# An antibody Fv against a rice O-methyltransferase dimerisation domain-containing protein

Target, a plant O-methyltransferase dimerisation domain-containing protein from Oryza: MEHEQLLQASTELMNHSLGYIRSMALGCAAKLGVADAIHHAGGHATMDDLRAALSLHPSKLPYILRSVMRVLVASGVFAHDEEEDDDDIYRLTPVSSLLVTATGGNSGRSLLLFVLLQLSPPLCVTPATSMAEWLTSVEEETRSR

Starting Fv, numbered sequentially along each chain: VH: EVQLVESGGGLVQPGGSLRLSCAASGFTISDFYMHWVRQAPGKGLEWVGWISTLVGGTDYADSVKGRFTISADTSKNTAYLQMNSLRAEDTAVYYCARFSGGSTYWGQGTLVTVSS VL: DIQMTQSPSSLSASVGDRVTITCRASQDIYTRFAWYQQKPGKAPKLLIYSASKLKSGVPSRFSGSGSGTDFTLTISSLQPEDFATYYCQQDYTPNPTFGQGTKVEIK

This is the structural model for those sequences.
């Protein structure tokens, strides 16, 4: 395989493996209610606004939320406005608007519960990550033979 | 550059109707919550309502709920304030605004006078 | 609704004076708070956002402080162009509310 083909294949493989990070960032934001927090803040929120709305511990947790939001902005889930030299302002996009539950009349547009279910460890994540073990396992009694 | 231009203000009799327009340029209104704020002569600022086409919602101040309707035409990048059953206390300069921290912008306002 | 109470409702001052305007929210709004300046016939102009952040292009003689329920706008040395009405605003909820205004007049 030529060097260019190897570089492209390696890049593509790395992109697939990094998809887990996007899913985990999405799961974190969904569980915390970030989209609802932005909506309740009038459609725009700074990191400090999110920390206050989500009742996060004031210690070292801000680094984690900032990293989560950076991943989700880079992947297009949330929008981000830079003001002159000020703090970032986060906004909803069409994607994250589907995570908002607090719309008038309980519209059928919210997919929050569906996302939480798909990222649930007992239902979807743990079975998927255990599949290789299951596919290669053999019952104890059958092996003794 | 971001600009908001209101239009449609004028003189109207009590019980009448009027529709205001807020034409936006320099940004896409579907990306933001758009607000209407009014100021009666010699008085302070009073929030009227907001619309977000992104989340598909509106909300209104109690003083105008049931009489005013905010809508938007995203193809024209324009928000609207439909005012029905107008009263003398609705006399004000009406502003549209985009509130987003340091990225907050106001239009120049349009005067609505409700008088016999 | 969150009520915003400004004090004073008006004040008289001379060029060069230090001016302080206060605003109290009826509940904790953290730093979801802004100061506006309005001159007759004009739309409000943003001065301070997030309680203490100076909007670009606003002179450094303006400063804001506070968090929670008590907020302050300070003009360190009043200039002729600063005679105007000042409004506070909360945007802690999606439905913002404004103070009643403080008129700063020439003494």
């Amino acid at each position: 395989m030529e060097h260019e083909q190897l570089l492209q294949a390696s890049t593509e493989l790395m992109n697939h493996s990094l998809g887990y990070i996007r899913s985990m960032a999405l799961g974190c934001a969904a569980k915390l209610g970030v989209a609802d927090a932005i909506h309740h803040a009038g459609g725009h929120a700074t990191m400090d606004d999110l920390r206050a709305a989500l009742s996060l511990h004031p210690s070292k947790l801000p680094y984690i939320l900032r990293s989560v939001m950076r991943v989700l902005v880079a992947s297009g889930v949330f929008a981000h406005d830079e003001e002159e030299d000020d703090d970032d302002i986060y906004r909803l996009t069409p994607v994250s608007s589907l995570l908002v539950t607090a719309t008038g009349g309980n519209s059928g547009r919210s997919l929050l519960l569906f996302v939480l279910l798909q990222l649930s460890p007992p239902l979807c994540v743990t079975p998927a990550t255990s599949m290789a073990e299951w596919l290669t396992s053999v019952e104890e009694e059958t092996r003794s033979r | 550059e971001v600009q908001l231009v209101e239009s449609g203000g004028g003189l109207v009799q009590p019980g009448g109707s009027l529709r205001l327009s807020c034409a936006a340029s320099g940004f896409t209104i579907s990306d933001f919550y758009m607000h209407w704020v009014r100021q009666a002569p010699g008085k302070g600022l009073e929030w009227v309502g907001w619309i977000s086409t992104l989340v598909g919602g509106t909300d209104y101040a109690d003083s105008v709920k049931g009489r005013f309707t905010i809508s938007a035409d995203t193809s024209k990048n324009t928000a609207y304030l439909q005012m029905n059953s107008l009263r003398a206390e609705d006399t004000a300069v009406y502003y549209c605004a985009r509130f987003s921290g340091g990225s907050t912008y106001w239009g120049q306002g349009t005067l609505v006078t409700v008088s016999s | 609704d969150i009520q915003m109470t400004q004090s004073p409702s008006s004040l008289s001052a001379s060029v060069g004076d230090r001016v302080t305007i206060t605003c109290r929210a009826s509940q904790d709004i953290y730093t979801r708070f802004a100061w506006y300046q309005q001159k007759p016939g004009k739309a409000p102009k943003l001065l301070i956002y997030s309680a203490s952040k100076l909007k670009s292009g606003v002179p450094s003689r303006f400063s804001g402080s506070g968090s929670g329920t008590d907020f302050t706008l300070t003009i360190s040395s009043l200039q002729p162009e600063d005679f105007a009405t000042y409004y506070c605003q909360q945007d802690y909820t999606p439905n913002p509310t404004f103070g009643q205004g403080t008129k700063v007049e020439i003494k």

Every structure and outcome here is a computed prediction, untested by experiment.

## CDR-H3, CDR-H1 and CDR-L2

Problem: The starting Fv is the first template. VH Gly102 grazes target Glu83 and Ile89, and VL Ser56 grazes target Glu84. Is VH G102S with VL S56E positive, negative or null for affinity?

Solution: Null, by prediction, so the template stays. VH Ser102 remains peripheral, and VL Glu56 sits near the like-charged target Glu84 without evident cost.

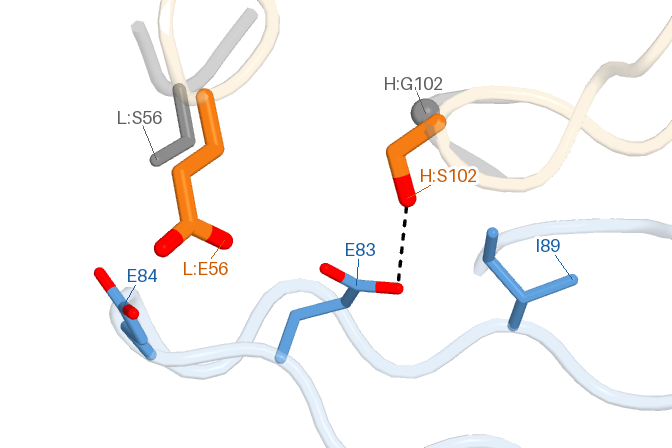
VH G102S and VL S56E near target Glu83, Glu84 and Ile89, with old side chains gray, new ones orange and target residues blue. The close-ups each come from a single predicted structure, whose polar contacts are dashed; the discussion ignores those that don't recur across predictions.

Problem: VH Phe32 rests against target Arg91, while VH Tyr33 hydrogen-bonds to target His39 and covers it, Gly42 and Gly43. Does VH F32Y/Y33T leave binding intact?

Solution: No, it impairs predicted binding. Hydrogen bonds form to target Asp81, Gly42 and His44, but the VH Tyr33 packing and a bond to target Ser97 disappear. Polar contacts may be poor compensation for a broad ring.

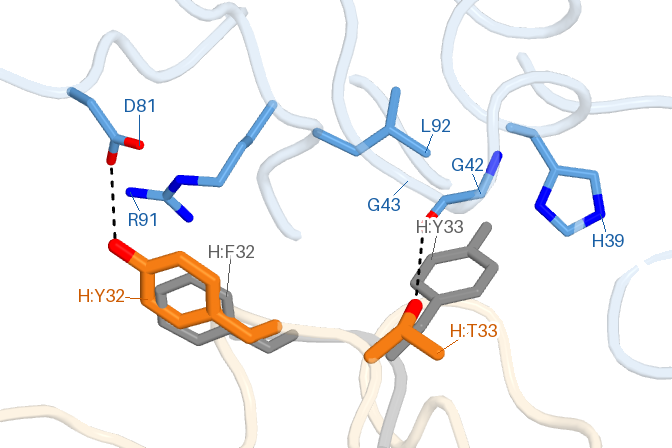
VH F32Y/Y33T near target His39, Gly42, Asp81 and Arg91.

Problem: VH Ser100 lies against target His44, and VH Gly101 skims target His44 and Ile89. Would VH S100L/G101D hurt the binder's grip?

Solution: No, the modelled grip improves, and this variant becomes the template. VH Leu100 spans target His44, Ile89 and Arg91, while VH Asp101 and VL Arg32 each gain a hydrogen bond to that histidine. Fuller packing and bonding probably outweigh placing an acid near target Asp49.

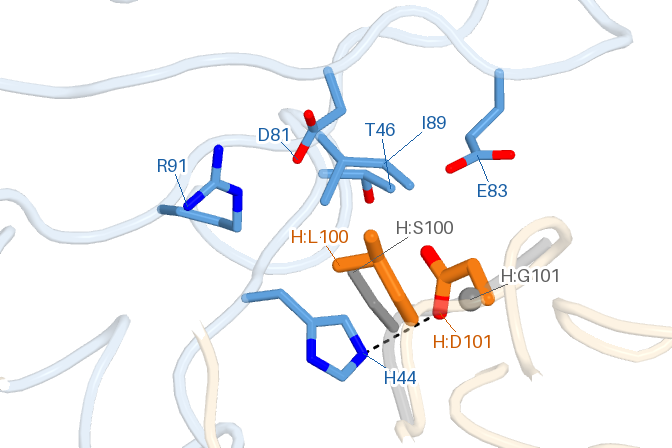
VH S100L/G101D near target His44, Ile89 and Arg91.

Problem: VH Phe99 bonds through its backbone to target His44, and VL Lys53 salt-bridges target Asp87. Does VH F99Y with VL K53R reduce the binder's hold?

Solution: Yes, the predicted hold is reduced. The backbone bond survives and VL Arg53 pairs with both target Asp85 and Asp87, so the contacts leave the decline unexplained.

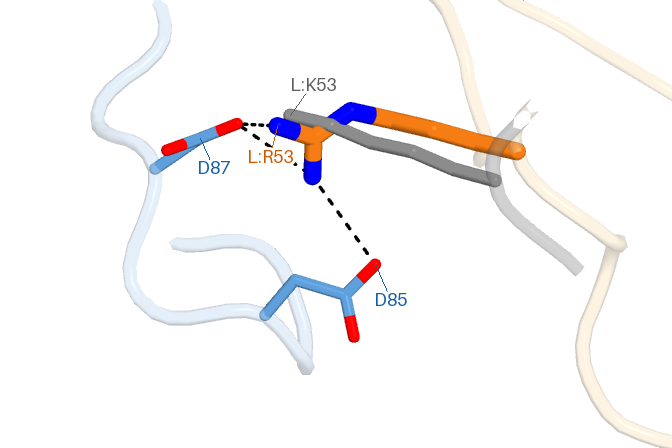
VL K53R near target Asp85 and Asp87.

## The VL loops, CDR-H3 and CDR-H2

Problem: VL Tyr30 leans on target Ala52, and VL Ser56 touches target Glu84 with a backbone hydrogen bond. Is VL Y30I/S56A positive, negative or null for affinity?

Solution: Null, as computed. VL Ile30 meets target Asp49 and Ala52, while VL Ala56 has no lasting partner. Neither original side chain seems essential.

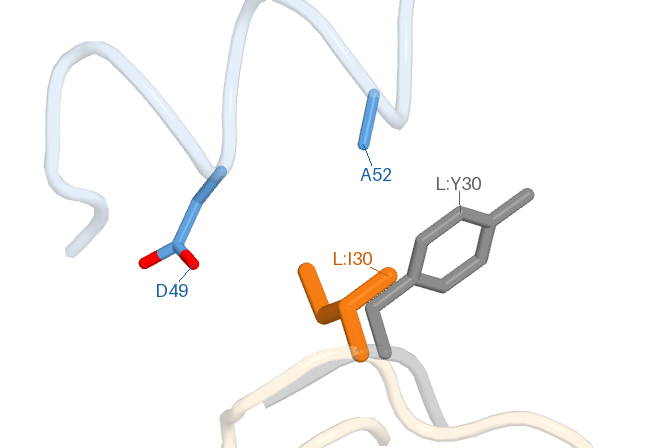
VL Y30I near target Asp49 and Ala52.

Problem: VH Gly102 brushes target Glu83, and VL Asp91 brushes target Ala41 and His44. Does VH G102H with VL D91F leave binding intact?

Solution: No, modelled binding suffers. VH His102 bonds to target Glu83 and contacts target Ile89, but VL Arg32 loses a hydrogen bond to target His44. The phenylalanine may disturb that polar cluster.

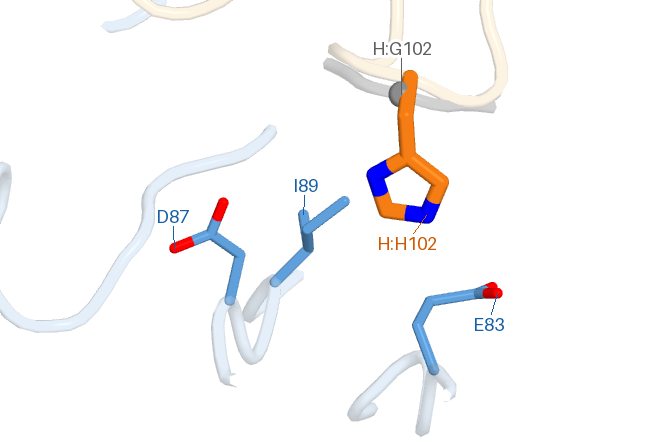
VH G102H near target Glu83, Asp87 and Ile89.

Problem: VH Val55 sits loosely by a patch including target Leu92, Val100 and Arg109, and VL Ser56 bonds to target Glu84. Would VH V55T with VL S56D hurt the grip?

Solution: Yes, binding is expected to weaken. VH Thr55 gains a backbone bond to target Arg109, while VL Asp56 trades its bond for a like-charged neighbor. Either swap could be responsible, though glutamate was tolerated at VL position 56.

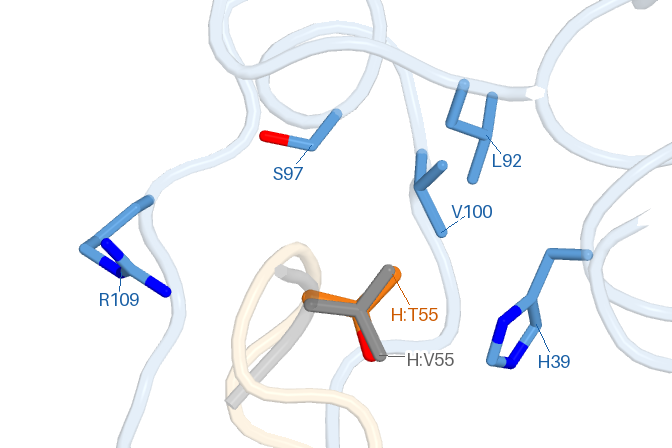
VH V55T near target Leu92, Val100 and Arg109.

Problem: VL Tyr30 contacts target Ala52, and VL Tyr92 just reaches target His40 and Ala41. Does VL Y30L/Y92T loosen the hold?

Solution: No, the predicted hold is about the same. Both replacements make only glancing contact, suggesting that these rings contribute little.

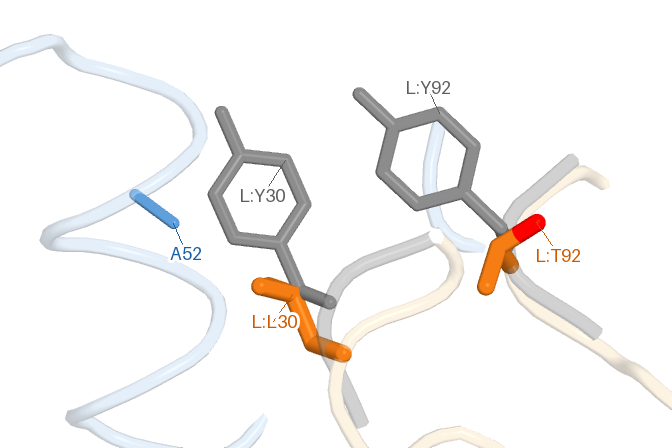
VL Y30L/Y92T with target Ala52.

Problem: VH Gly102 skims target Glu83, and VL Ser56 bonds to target Glu84. How does VH G102H with VL S56Y rate for affinity?

Solution: Null, by prediction. VH His102 settles against target Glu84 and Ile89, VL Tyr56 finds no stable partner, and VH Asp101 loses its bond to target His44. Tolerance of histidine here points to VL D91F as the likelier liability in the earlier pairing.

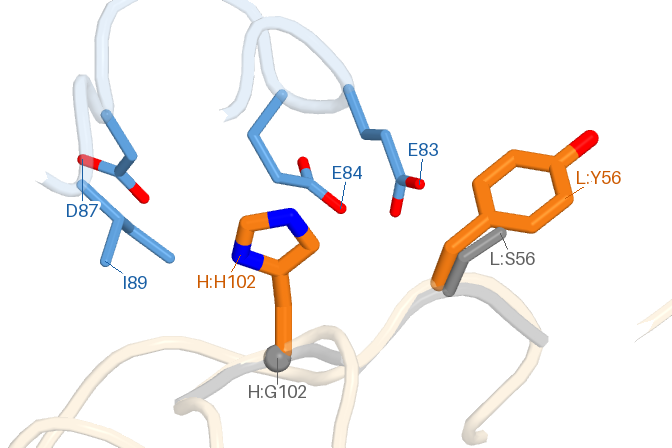
VH G102H and VL S56Y near target Glu83, Glu84 and Ile89.

## Around target His39 and His44

Problem: VH Tyr33 covers target His39, Gly42 and Gly43. VL Arg32 hydrogen-bonds to target Ala41 and His44 and salt-bridges target Asp49. Does VH Y33W with VL R32I leave binding intact?

Solution: No, predicted binding is severely impaired, and no reliable bound arrangement emerges. Isoleucine cannot supply arginine's polar bonds, and tryptophan may fit poorly, but the effects cannot be separated.

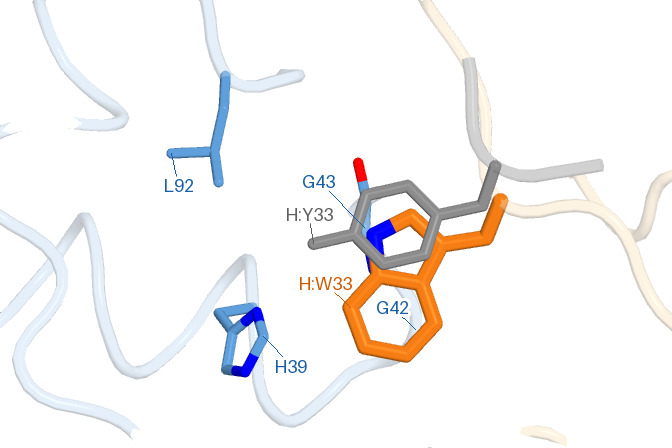
VH Y33W near target His39, Gly42 and Gly43.

Problem: VL Arg32 links target Ala41, His44 and Asp49, and VL Asp91 lightly touches the first two. Would VL R32N/D91L hurt the grip?

Solution: Yes, the computed grip weakens greatly, leaving the binder's placement uncertain. Short, neutral asparagine probably cannot sustain the network, and losing the aspartate may add to the damage.

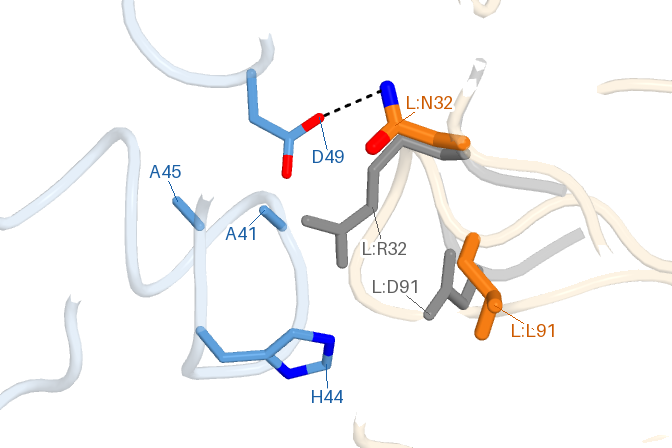
VL R32N/D91L near target Ala41, His44 and Asp49.

Problem: VH Val55 hovers by target His39, Leu92 and Val100, and VL Ser56 bonds to target Glu84. Does VH V55L with VL S56N reduce the hold?

Solution: No, the modelled hold is essentially unaffected. VH Leu55 fills the patch and adds backbone bonds to target Asn106 and Arg109, but bonds to target Ser97 and Glu84 vanish. Gains and losses may cancel.

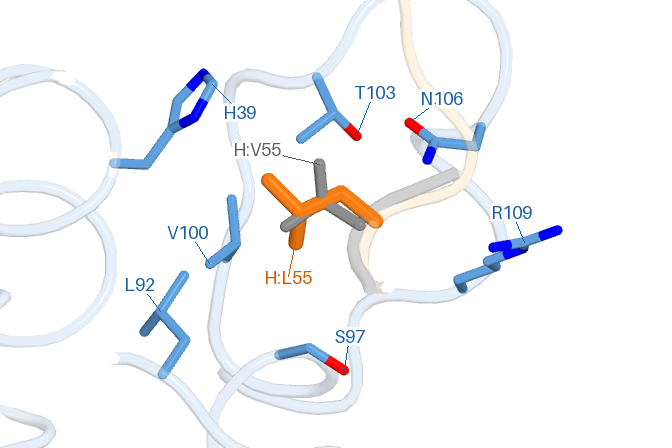
VH V55L near target His39, Leu92, Val100, Asn106 and Arg109.

## CDR-H2, CDR-L3 and CDR-H3

Problem: VH Gly56 grazes target Arg109, and VL Pro94 rests on target His40 and Gly42. Is VH G56R with VL P94G positive, negative or null for affinity?

Solution: Positive, by prediction, and this variant becomes the template. VH Arg56 reaches target Gly105 despite the nearby charge of target Arg109, VH Val55 settles onto target Val100, and VL Gly94 keeps only faint contact. Added packing or a more flexible CDR-L3 could explain the gain.

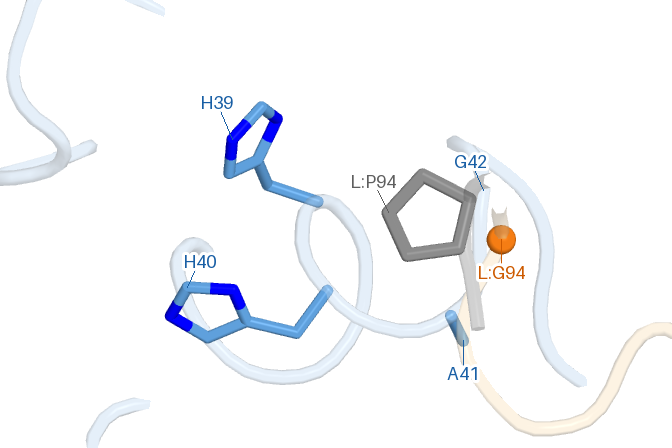
VL P94G near target His40, Ala41 and Gly42.

Problem: VH Phe99 has a backbone bond to target His44, and VH Ser103 brushes target Glu83. Does VH F99W/S103F leave binding intact?

Solution: No, predicted binding falls sharply. VH Trp99 packs against and bonds to target His44, VH Asp101 loses its own bond there, and VH Phe103 finds no lasting partner. That lost bond was tolerated before, so the added bulk may be unsettling CDR-H3 more broadly.

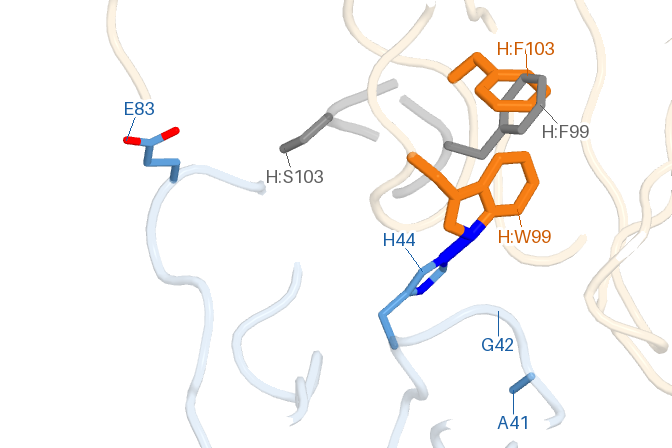
VH F99W/S103F near target His44 and Glu83.

## CDR-L1 and other contact loops

Problem: VL Tyr30 leans on target Ala52, and VL Arg32 ties together target Ala41, His44 and Asp49. Would VL Y30K/R32F hurt the grip?

Solution: Yes, the expected weakening is large. VL Lys30 still meets target Ala52, but VL Phe32 merely rests against target Asp49. Since VL position 30 tolerates other swaps, arginine's lost salt bridge and hydrogen bonds are the likelier cause.

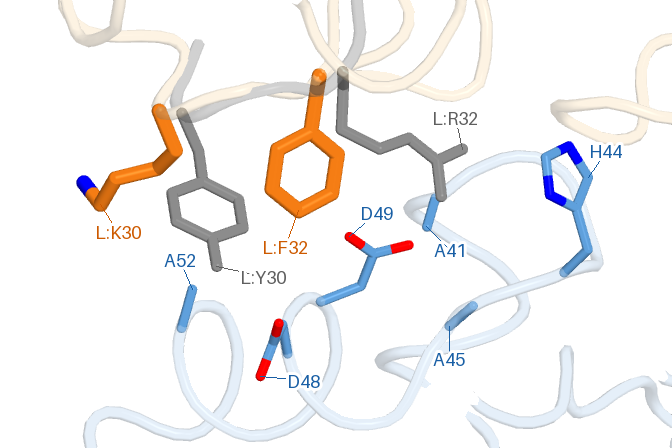
VL Y30K/R32F near target Ala41, His44, Asp49 and Ala52.

Problem: VH Tyr33 bonds to target His39, and VL Arg32 to target Ala41, His44 and Asp49. Does VH Y33I with VL R32N reduce the hold?

Solution: Yes, the computed hold drops steeply, with no dependable bound structure. The likely reason is that neither shorter side chain can reproduce its predecessor's contacts.

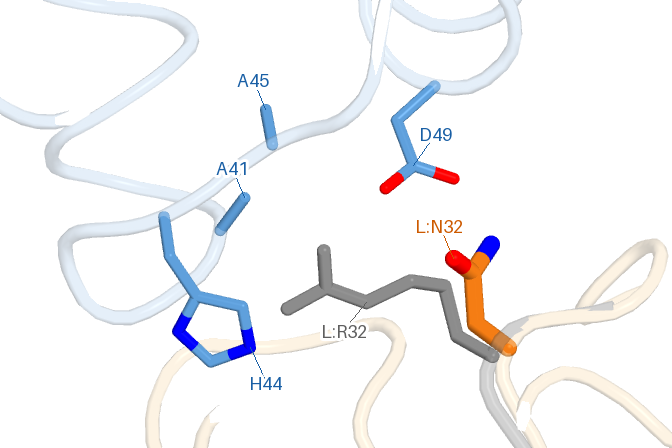
VL R32N, overlaid on the template's pose, near target Ala41, His44 and Asp49.

Problem: VL Ser56 now only skims target Glu84, and VL Tyr92 skims target His40 and Ala41. How does VL S56D/Y92W rate for affinity?

Solution: Strongly negative, by prediction, and the binder cannot be reliably placed. The faint original contacts do not explain this. Tryptophan may be too bulky where threonine was tolerated, though both variants carrying VL Asp56 fare worse.

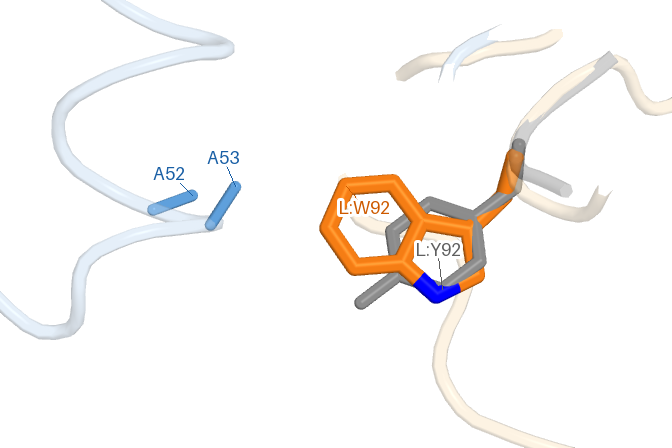
VL Y92W, overlaid on the template's pose, near target Ala52 and Ala53.

## The whole interface

The best design carries VH G56R/S100L/G101D and VL P94G. It is predicted to bind far better than the starting Fv, with moderate confidence in its interface.

Final sequence: VH: EVQLVESGGGLVQPGGSLRLSCAASGFTISDFYMHWVRQAPGKGLEWVGWISTLVRGTDYADSVKGRFTISADTSKNTAYLQMNSLRAEDTAVYYCARFLDGSTYWGQGTLVTVSS VL: DIQMTQSPSSLSASVGDRVTITCRASQDIYTRFAWYQQKPGKAPKLLIYSASKLKSGVPSRFSGSGSGTDFTLTISSLQPEDFATYYCQQDYTGNPTFGQGTKVEIK

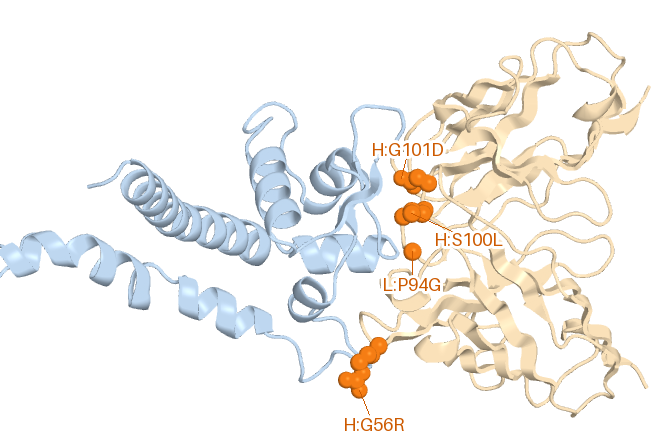
The final complex, with the target pale blue, the binder pale orange and side chains that differ from the start as orange spheres.

The predictions favor a binder that surrounds the target segment from His39 to Asp49. VL position 32 calls for arginine, whose length and charge link target Ala41, His44 and Asp49. VH position 33 favors tyrosine, which bonds to target His39 and covers the nearby glycines. Every variant replacing either fares worse, although each also carries a second swap.

In CDR-H3, the favored pairing is hydrophobic VH Leu100 with hydrogen-bonding VH Asp101, against target His44 and Ile89. Long VH Arg56 and small VL Gly94 are likewise supported only as a pair. VH Phe32 and VH Leu54 supply packing along target Arg91 to Pro94.

VL position 30 and VH position 102 accept some variety. The predictions argue against larger rings at VH position 99, hydrophobic residues at VL position 91, aspartate at VL position 56 and tryptophan at VL position 92, all judged from paired swaps. Extra contacts alone do not guarantee better predicted binding.